The target is an mRNA interferase from Bacteroidota.

Target sequence: MNIKQYEIILVNLNPSIGSEIKKIRPCVVISPDEMNKYLQNVIIAPITNTSKPYPTRLELNNKGITGWIVLDQIRIIDKARIIKSLSKLSTKEITITKQILKEFLVD

Starting nanobody, numbered sequentially along the chain: QVQLVETGGGLVQPGGSLRLSCTASGYTDDDYVDNWVRQAPGKGLEWLSGITQDDGLIYYVDSVKGRFTISRDNAKNTLYLQMNSLQPDDTAVYFCARIVGPEKTLRRPDYWGQGTQVTVSS

Folding the sequences together gives this model.
Amino acid sequence: MNIKQYEIILVNLNPSIGSEIKKIRPCVVISPDEMNKYLQNVIIAPITNTSKPYPTRLELNNKGITGWIVLDQIRIIDKARIIKSLSKLSTKEITITKQILKEFLVD
Amino acid sequence: QVQLVETGGGLVQPGGSLRLSCTASGYTDDDYVDNWVRQAPGKGLEWLSGITQDDGLIYYVDSVKGRFTISRDNAKNTLYLQMNSLQPDDTAVYFCARIVGPEKTLRRPDYWGQGTQVTVSS
Repeated sequence: MNIKQYEIILVNLNPSIGSEIKKIRPCVVISPDEMNKYLQNVIIAPITNTSKPYPTRLELNNKGITGWIVLDQIRIIDKARIIKSLSKLSTKEITITKQILKEFLVD
Repeated sequence: QVQLVETGGGLVQPGGSLRLSCTASGYTDDDYVDNWVRQAPGKGLEWLSGITQDDGLIYYVDSVKGRFTISRDNAKNTLYLQMNSLQPDDTAVYFCARIVGPEKTLRRPDYWGQGTQVTVSS
């Protein structure tokens, strides 16, 4: 399975606990292609249709997908949880995602 | 244990519109994604759009963005695809498909309707 950074993939997130986002839903691949190629695990951020506008969340306002990327719930998943590939973030969405990740996790 | 039935296909002229319906009967829990999928003559399956049952998150493939709209009516257990600005290369059999994610099994059964023919021709 060829999983690329910033692809949108359909993932089964069950089981989950508490306020963790769960069930089948689209997720964005955050992990770099080197990890995605060689390891059984990938890093993802779930997408959900409802969210408060927290600084760690990006609202998707395009015709290709609705909802919010929830970067505050980044997690590692086994590739076995991946159902199928859906699409990829736009260049603009990728740029904003990188800025949020840098501000929150790096800087 | 769910059956899906598509309706609304037919012959339409280029630039025209159609609305497809997919009525579900039987039982599943609320952990699934409903999709529209098409297969043009001699081609593979193209997964066009989907909607998550729990929160109504919608996605589209690039080829139909802005022209097709997925929606559903939970009271009627019916999924819709509104297709506008149809062109000859939209000619295909259109299927609804339900992807279920049961957390207690590794199997991920897909449920498919029988398909409905859409033909776009002058």

All structures and binding effects described here come from computation, not from measurement.

## Round 1: Ile58 and the end of CDR3

The starting nanobody, the first reference, received Ile58Ala, Arg108Val, Pro109Thr and Asp110Ile. Its Ile58, in CDR2, hydrogen-bonded through the backbone to target Thr66, and Arg108 rested against target Ile83. The other two made no steady contact.

Per the model, these swaps probably lowered affinity, so they were dropped. Ala58 lost the bonding to Thr66, while Val108 still met Ile83. A smaller side chain may have let the CDR2 backbone shift, though no swap was tested alone.

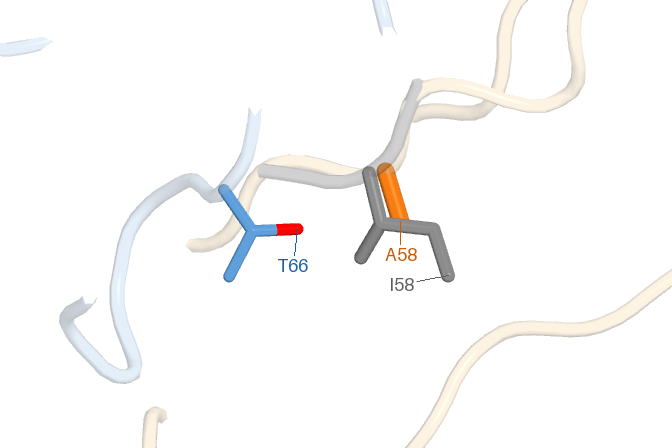
Ile58Ala beside target Thr66, with the old side chain gray, the new one orange and the target residue blue. Dashes in these pictures mark polar contacts in a single prediction; only those that persist from model to model count as bonds in the text.

## Round 2: Val33 and CDR3

Next came Val33Ser, Pro102Asp, Lys104Ser and Arg108Ile. Val33, in CDR1, lay against target Ile24 and Arg108 against target Ile83. Pro102 grazed target Asn12, and Lys104 had no regular partner.

Set against the reference, the variant's predicted binding was judged far worse, and it could not be placed reliably on the target. A polar serine may suit Ile24 poorly, but the other swaps could have contributed.

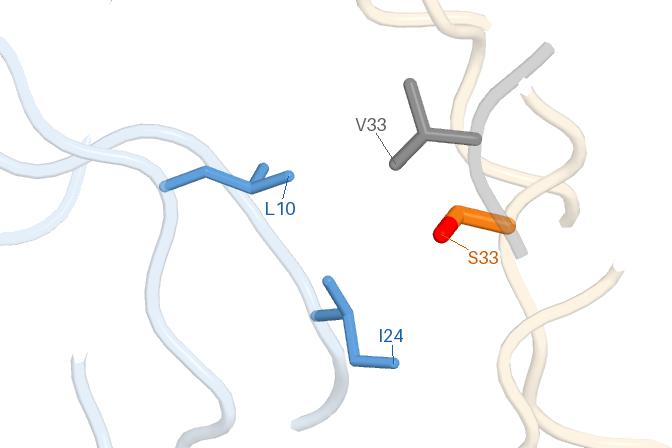
Val33Ser with target Leu10 and Ile24.

## Round 3: All three loops

This round combined Asp31Met, Val33Ile, Ile58His and Gly101Asn. Asp31 hydrogen-bonded to the target's Asn14 and Ile24 backbone and leaned on its Lys23. Val33 met target Ile24, Ile58 bonded to target Thr66, and Gly101 skimmed target Asn12, Asn14 and Ile24.

Computed binding strength shrank sharply, leaving no trustworthy complex. Methionine cannot reproduce aspartate's hydrogen bonding, and added bulk at 33 and 101 may have crowded Ile24.

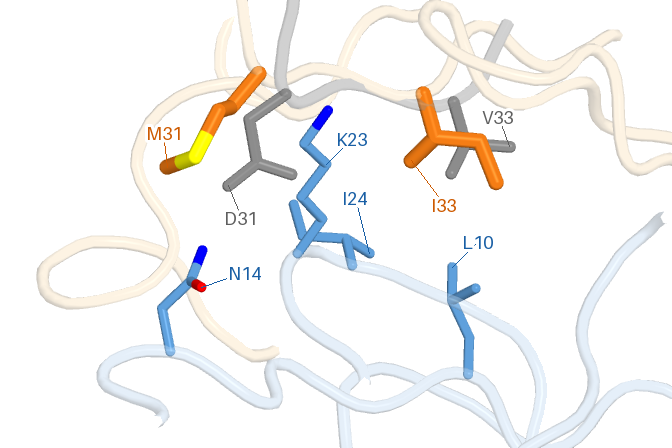
Asp31Met and Val33Ile with target Leu10, Asn14, Lys23 and Ile24.

## Round 4: Glu55 and Phe57

Asp55Glu and Leu57Phe enlarged two CDR2 residues. Asp55 formed a salt bridge with target Arg25 and hydrogen bonds with target Thr48 and Asn49. Leu57 nestled among the target's Pro26, Ile47, Thr48, Asn49 and Ile65.

According to the model, the pair probably cut affinity severely. No clear binding position emerged. Since the charge at 55 and the hydrophobic character at 57 were preserved, size or shape may matter at one or both.

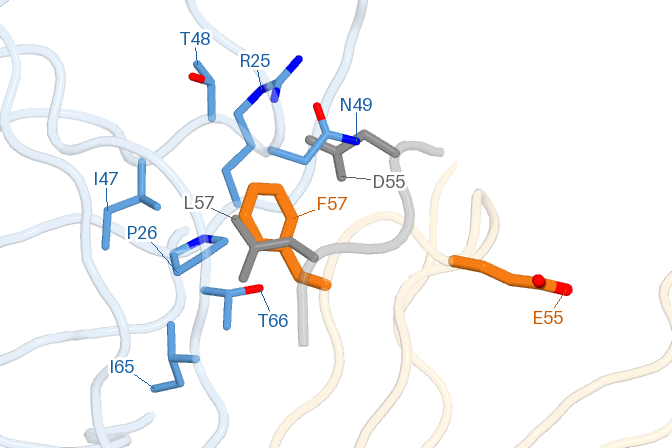
Asp55Glu and Leu57Phe with target Arg25, Pro26, Ile47, Thr48, Asn49 and Ile65.

## Round 5: Leu55 and His57

Asp55Leu and Leu57His changed the chemistry of the same two residues, the acid beside target Arg25 and the leucine against target Pro26 and Ile47.

Predicted binding was rated far below the reference's, with the arrangement of the complex uncertain. Leucine cannot form a salt bridge, and histidine brings polar atoms to a partly greasy site, so either could be responsible.

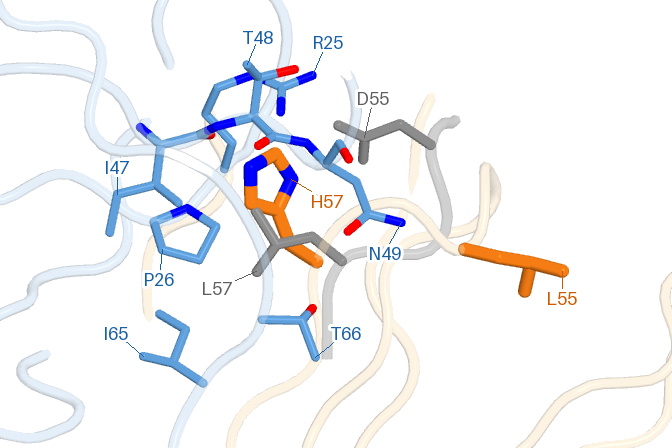
Asp55Leu and Leu57His, laid onto the earlier design's pose, with target Arg25, Pro26, Ile47 and Asn49.

## Round 6: Phe52 and Arg104

Thr52Phe in CDR2 was paired with Lys104Arg in CDR3. Thr52 only brushed target Ile24, Arg25 and Pro26, and Lys104 made no lasting contact.

For this variant, modelled binding strength fell. Phe52 packed against those three residues and target Leu10, but Arg104 found no partner, and the binder's Val33 lost its contact with Ile24. The contacts do not readily explain the decline.

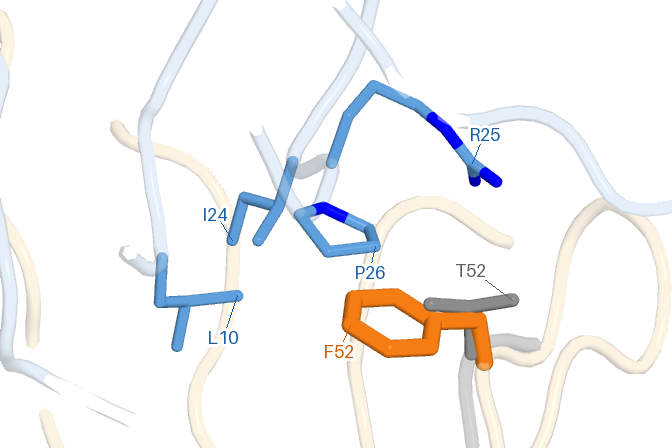
Thr52Phe with target Leu10, Ile24, Arg25 and Pro26.

## Round 7: Phe52 and Asp102

Thr52Phe was tried on the starting design again, now with Pro102Asp. Both old residues touched the target lightly, Thr52 along Ile24 to Pro26 and Pro102 at Asn12.

Per the model, this pair probably boosted affinity, and it became the reference. Phe52 again covered target Leu10, Ile24, Arg25 and Pro26, while Asp102 just reached target Asn12 and Asn14. The ring plausibly fills a largely hydrophobic patch that threonine left open. Yet it did the same in round 6, so the companion swaps apparently separated the outcomes: Asp102 helped, Arg104 hurt, or both.

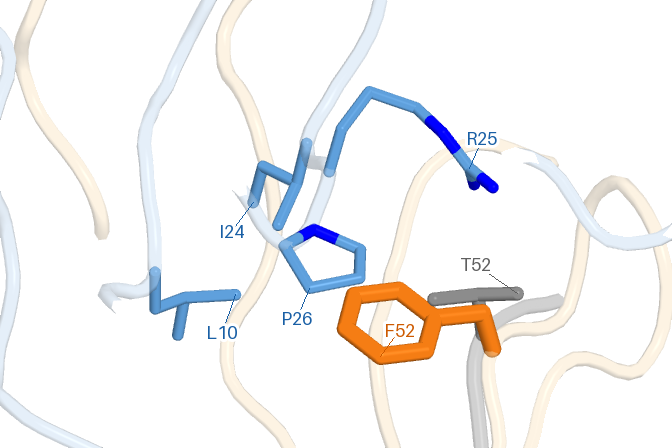
Thr52Phe beside target Leu10, Ile24, Arg25 and Pro26.

## Round 8: Asp31 and CDR3

The new reference received Asp31Tyr, Gly101Val, Thr105Tyr and Arg108Leu. Asp31 bonded to target Asn14 and Ile24. The rest made glancing contacts with the target: Gly101 with Asn12 and Ile24, Thr105 with Asn12, and Arg108 with Ile83.

Computed binding was judged far worse, and the model settled on no convincing complex. As in round 3, losing Asp31 and enlarging Gly101 are both plausible causes.

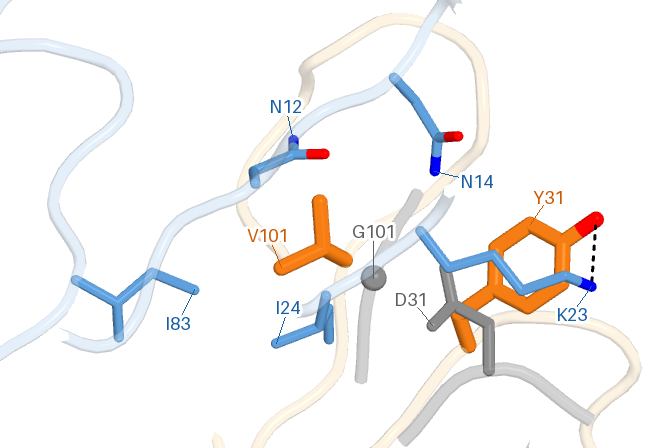
Asp31Tyr and Gly101Val with target Asn12, Asn14, Lys23, Ile24 and Ile83.

## Round 9: Thr102 and Leu108

Asp102Thr and Arg108Leu altered two CDR3 residues with faint contacts, the first to target Asn12 and Asn14, the second to target Ile83.

Expected binding strength dropped steeply, and the nanobody had no dependable placement. Such light contacts do not explain so large an effect, although a change in loop shape might.

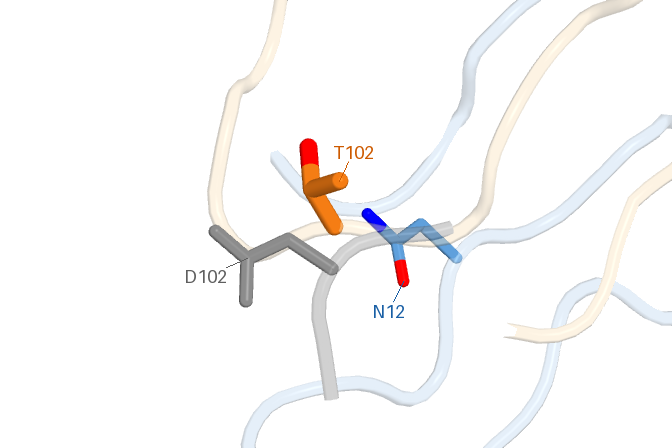
Asp102Thr with target Asn12.

## Round 10: Leu58 and Glu100

The swaps were Ile58Leu and Val100Glu. Ile58 paired its backbone with that of target Thr66, and Val100, in CDR3, grazed target Ile24.

The model suggested that affinity was probably little altered, so the reference stayed. Leu58 kept the backbone pairing, and Glu100 made no steady contact. Backbone bonding needs no particular side chain, so a residue of similar size could presumably stand in.

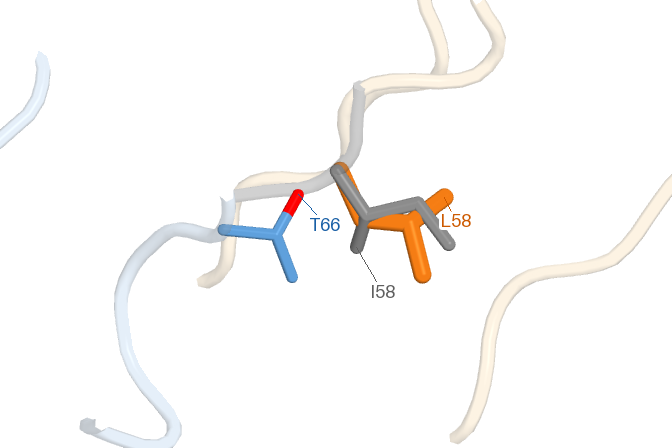
Ile58Leu with target Thr66.

## Round 11: Leu99 and Val108

Ile99Leu and Arg108Val changed the two flanks of CDR3. Ile99 skimmed target Leu10, Ile24, Ile83 and Lys84, and Arg108 only just met Ile83.

Compared with the reference, predicted binding was judged better, and both swaps were carried forward. Leu99 remained loosely engaged, but Val108 packed against target Asn12 and Ile83, and the binder's Leu106 gained a backbone hydrogen bond to Asn12. A compact hydrophobic residue at 108 may let the loop settle closer, although Leu99 could share the credit.

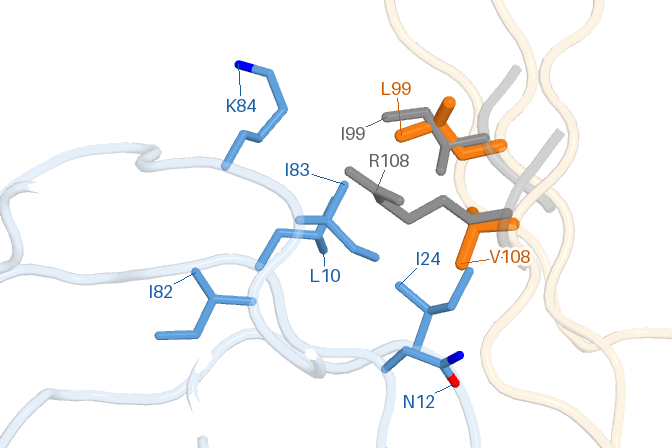
Arg108Val and Ile99Leu with target Leu10, Asn12, Ile24, Ile83 and Lys84.

## Round 12: Ile58 and CDR3

This variant carried Ile58Arg, Leu99Ile, Glu103Asp and Lys104Val. Ile58 bonded to target Thr66. The others merely brushed the target, Leu99 at Leu10, Ile24 and Ile83, Glu103 at Asn14 and Pro15, and Lys104 at Pro15.

Modelled binding strength shrank greatly, with no reliable structure to inspect. A long, charged arginine may have disturbed CDR2, but its effect cannot be separated from the CDR3 changes.

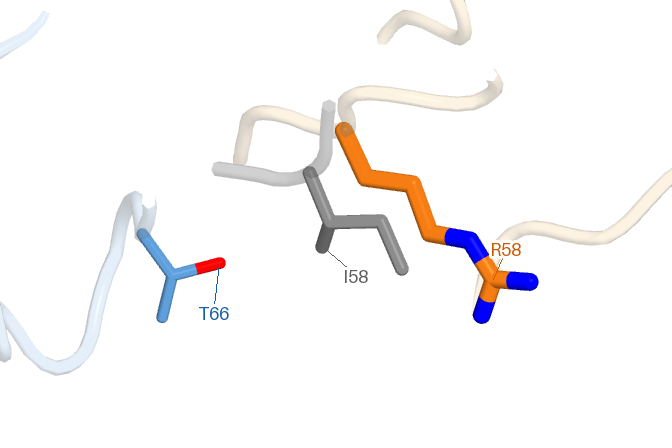
Ile58Arg with target Thr66.

## Round 13: Arg104 and Gly106

Lys104Arg came with Leu106Gly. Lys104 grazed target Pro15, while Leu106 rested its side chain on target Arg81 and bonded through its backbone to target Asn12.

Per the model, the swaps probably lowered affinity. Gly106 kept the bond but lost the packing, and Arg104 had no steady partner. The binder's Asp54 gained a salt bridge to target Arg25, apparently not enough to compensate. Glycine may both uncover Arg81 and loosen the loop, though Arg104 was also a suspect in round 6.

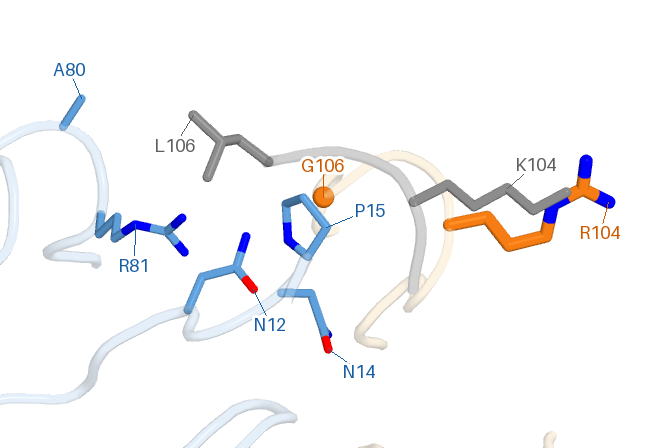
Leu106Gly and Lys104Arg with target Asn12, Asn14, Pro15, Ala80 and Arg81.

## Round 14: Thr57 and Trp104

Leu57Thr shortened the side chain lodged among target Pro26, Ile47, Thr48, Asn49 and Ile65, and Lys104Trp replaced a residue at the edge of target Pro15.

Computed binding was rated far worse than the reference's, and no credible fit was found. Threonine is probably too small and polar to replace leucine here, although the bulky tryptophan may also have interfered.

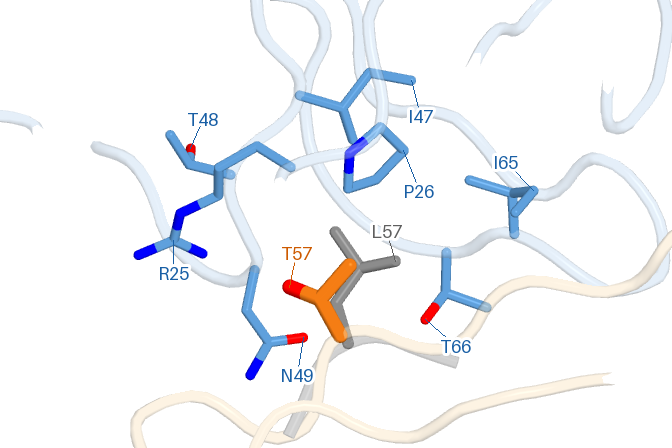
Leu57Thr with target Pro26, Ile47, Thr48, Asn49 and Ile65.

## Round 15: Tyr59 and the CDR3 flanks

This round joined Tyr59Ile, Leu99Ile, Val108Ile and Pro109Thr. Tyr59, in CDR2, lay against target Ile65 and Leu86, and Val108 against target Asn12 and Ile83. Leu99 made only light contacts, and Pro109 none that lasted.

Predicted binding strength grew, and all four swaps entered the reference. Ile59 now met target Pro26 and Ile108 kept Ile83, while Ile99 and Thr109 added little direct contact. In the binder's framework, Trp47 moved from target Lys84 to Leu86, and Tyr60 picked up Ile65. Meanwhile, binder Leu57 left Ile65, and Ile58 lost its backbone pairing with target Thr66. The smaller residue at 59 may have allowed this side of the interface to repack, but no swap was isolated.

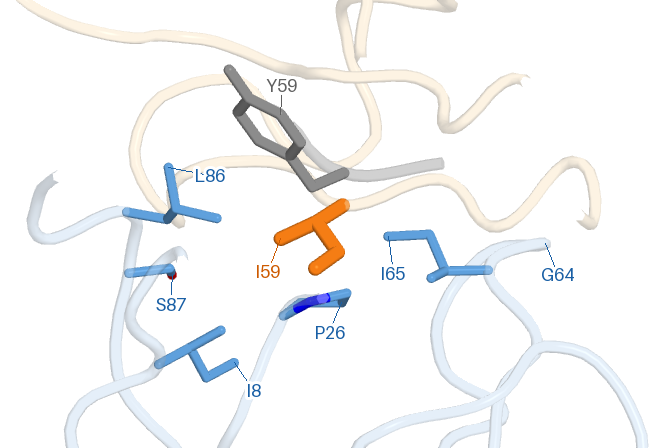
Tyr59Ile with target Ile8, Pro26, Gly64, Ile65, Leu86 and Ser87.

## Round 16: Ser102 and Gly106

Next were Asp102Ser and Leu106Gly. Asp102 now bonded through its backbone to target Asn14. Leu106 did the same with target Asn12 while covering target Pro15 and Arg81.

According to the model, affinity probably declined. Ser102 only grazed Asn14, and Gly106 kept just its backbone bond. Elsewhere, binder Glu103 gained a salt bridge to target Lys22, but Asp30 lost one to target Lys23, and Asp31 lost its bond to Asn14. Together with round 13, this hints that side-chain packing at 106 matters.

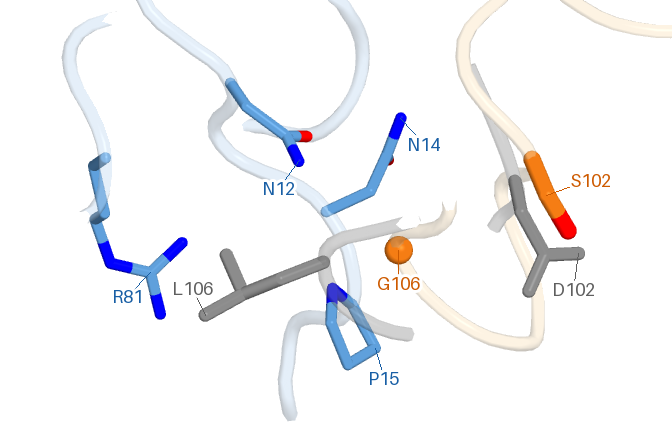
Leu106Gly and Asp102Ser with target Asn12, Asn14, Pro15 and Arg81.

## Round 17: Asp30 and CDR2

Asp30Tyr, Phe52His, Gly56Ala and Leu57Val came together. On the target, Asp30 paired with Lys23, Phe52 covered Leu10 and Ile24 to Pro26, Gly56 skimmed Asn49, and Leu57 sat against Pro26 and Ile47 to Asn49.

The variant's expected binding was judged far worse, and its position on the target was unresolved. Removing a salt bridge while shrinking two hydrophobic side chains was probably too much at once.

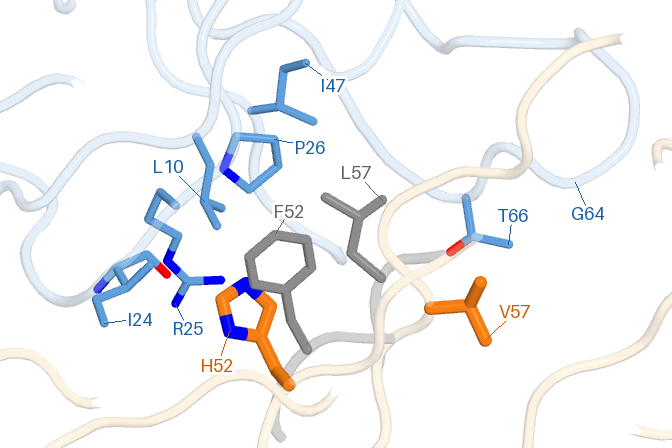
Leu57Val and Phe52His with target Leu10, Ile24, Arg25, Pro26 and Ile47.

## Round 18: Tyr99 and Met106

Ile99Tyr and Leu106Met both changed CDR3. Ile99 brushed target Leu10, Ile24 and Lys84, and Leu106 engaged target Asn12, Pro15 and Arg81.

Computed binding strength persisted at about the same level, and neither swap was kept. Tyr99 packed against Leu10 and Lys84 and hydrogen-bonded to the latter. Met106 held Asn12 and Arg81, trading Pro15 for target Ala80. Methionine seems a workable substitute for leucine, but the added contacts brought no clear predicted gain.

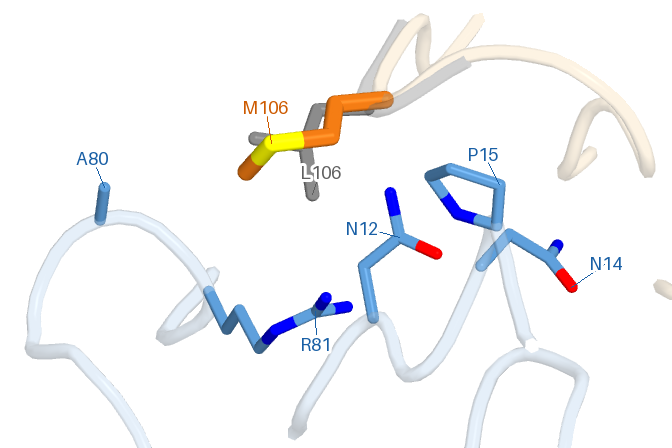
Leu106Met with target Asn12, Asn14, Pro15, Ala80 and Arg81.

## Round 19: Trp31 and Tyr104

Asp31Trp and Lys104Tyr introduced two aromatic residues. Asp31 bonded to target Asn14 and Ile24 and leaned on target Lys23, while Lys104 grazed target Pro15.

Per the model, the pair probably lowered affinity, and the reference stood. Trp31 kept only the Lys23 packing, and Tyr104 still hardly reached Pro15. Binder Asp30 also lost its salt bridge, and Phe52 its packing against Ile24. The missing polar contacts in CDR1 are a likely cause.

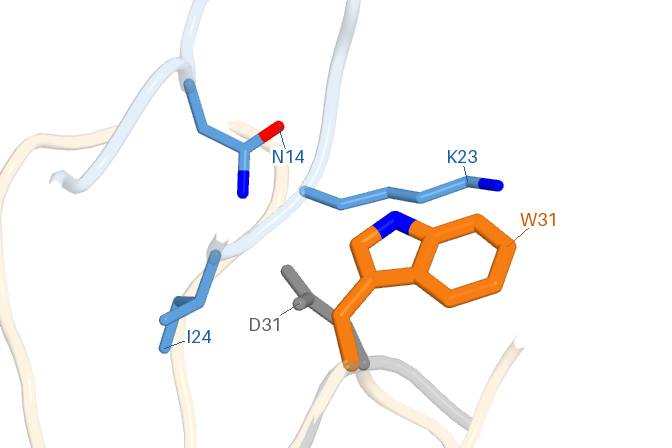
Asp31Trp with target Asn14, Lys23 and Ile24.

## The resulting design

The best design was the round 15 variant, predicted to bind far better than the start, with a confidently modelled interface. It carried Thr52Phe, Tyr59Ile, Pro102Asp, Arg108Ile and Pro109Thr, position 99 having returned to isoleucine.

Final sequence: QVQLVETGGGLVQPGGSLRLSCTASGYTDDDYVDNWVRQAPGKGLEWLSGIFQDDGLIIYVDSVKGRFTISRDNAKNTLYLQMNSLQPDDTAVYFCARIVGDEKTLRITDYWGQGTQVTVSS

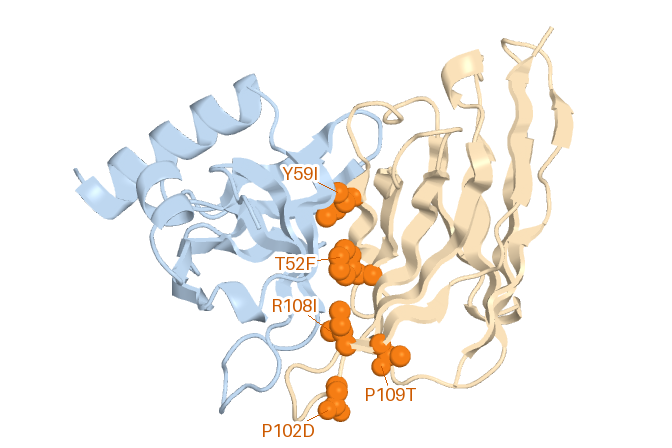
The final complex, with the target pale blue, the binder pale orange and side chains that differ from the start as orange spheres.

## What this target wants

The predictions favor acidic residues facing target Lys23 and Arg25: binder Asp30, Asp54 and Asp55 for salt bridges, and Asp31 for hydrogen bonds to target Asn14 and Ile24. Beside these, they favor a hydrophobic CDR2 cluster of Phe52, Leu57 and Ile59 around target Pro26.

In CDR3, they favor aspartate at 102, leucine or methionine at 106 against target Arg81, and a beta-branched valine or isoleucine at 108 against target Ile83. Position 99 appears to accept several hydrophobic side chains.

They argue against replacing Asp31, Asp55 or Leu57, enlarging Gly101, or putting glycine at 106 or leucine at 108. Every variant that changed Val33 or Lys104 also fared worse. Because swaps always came in groups, these preferences are inferences, and even the favored residues appeared in some combinations predicted to bind less well.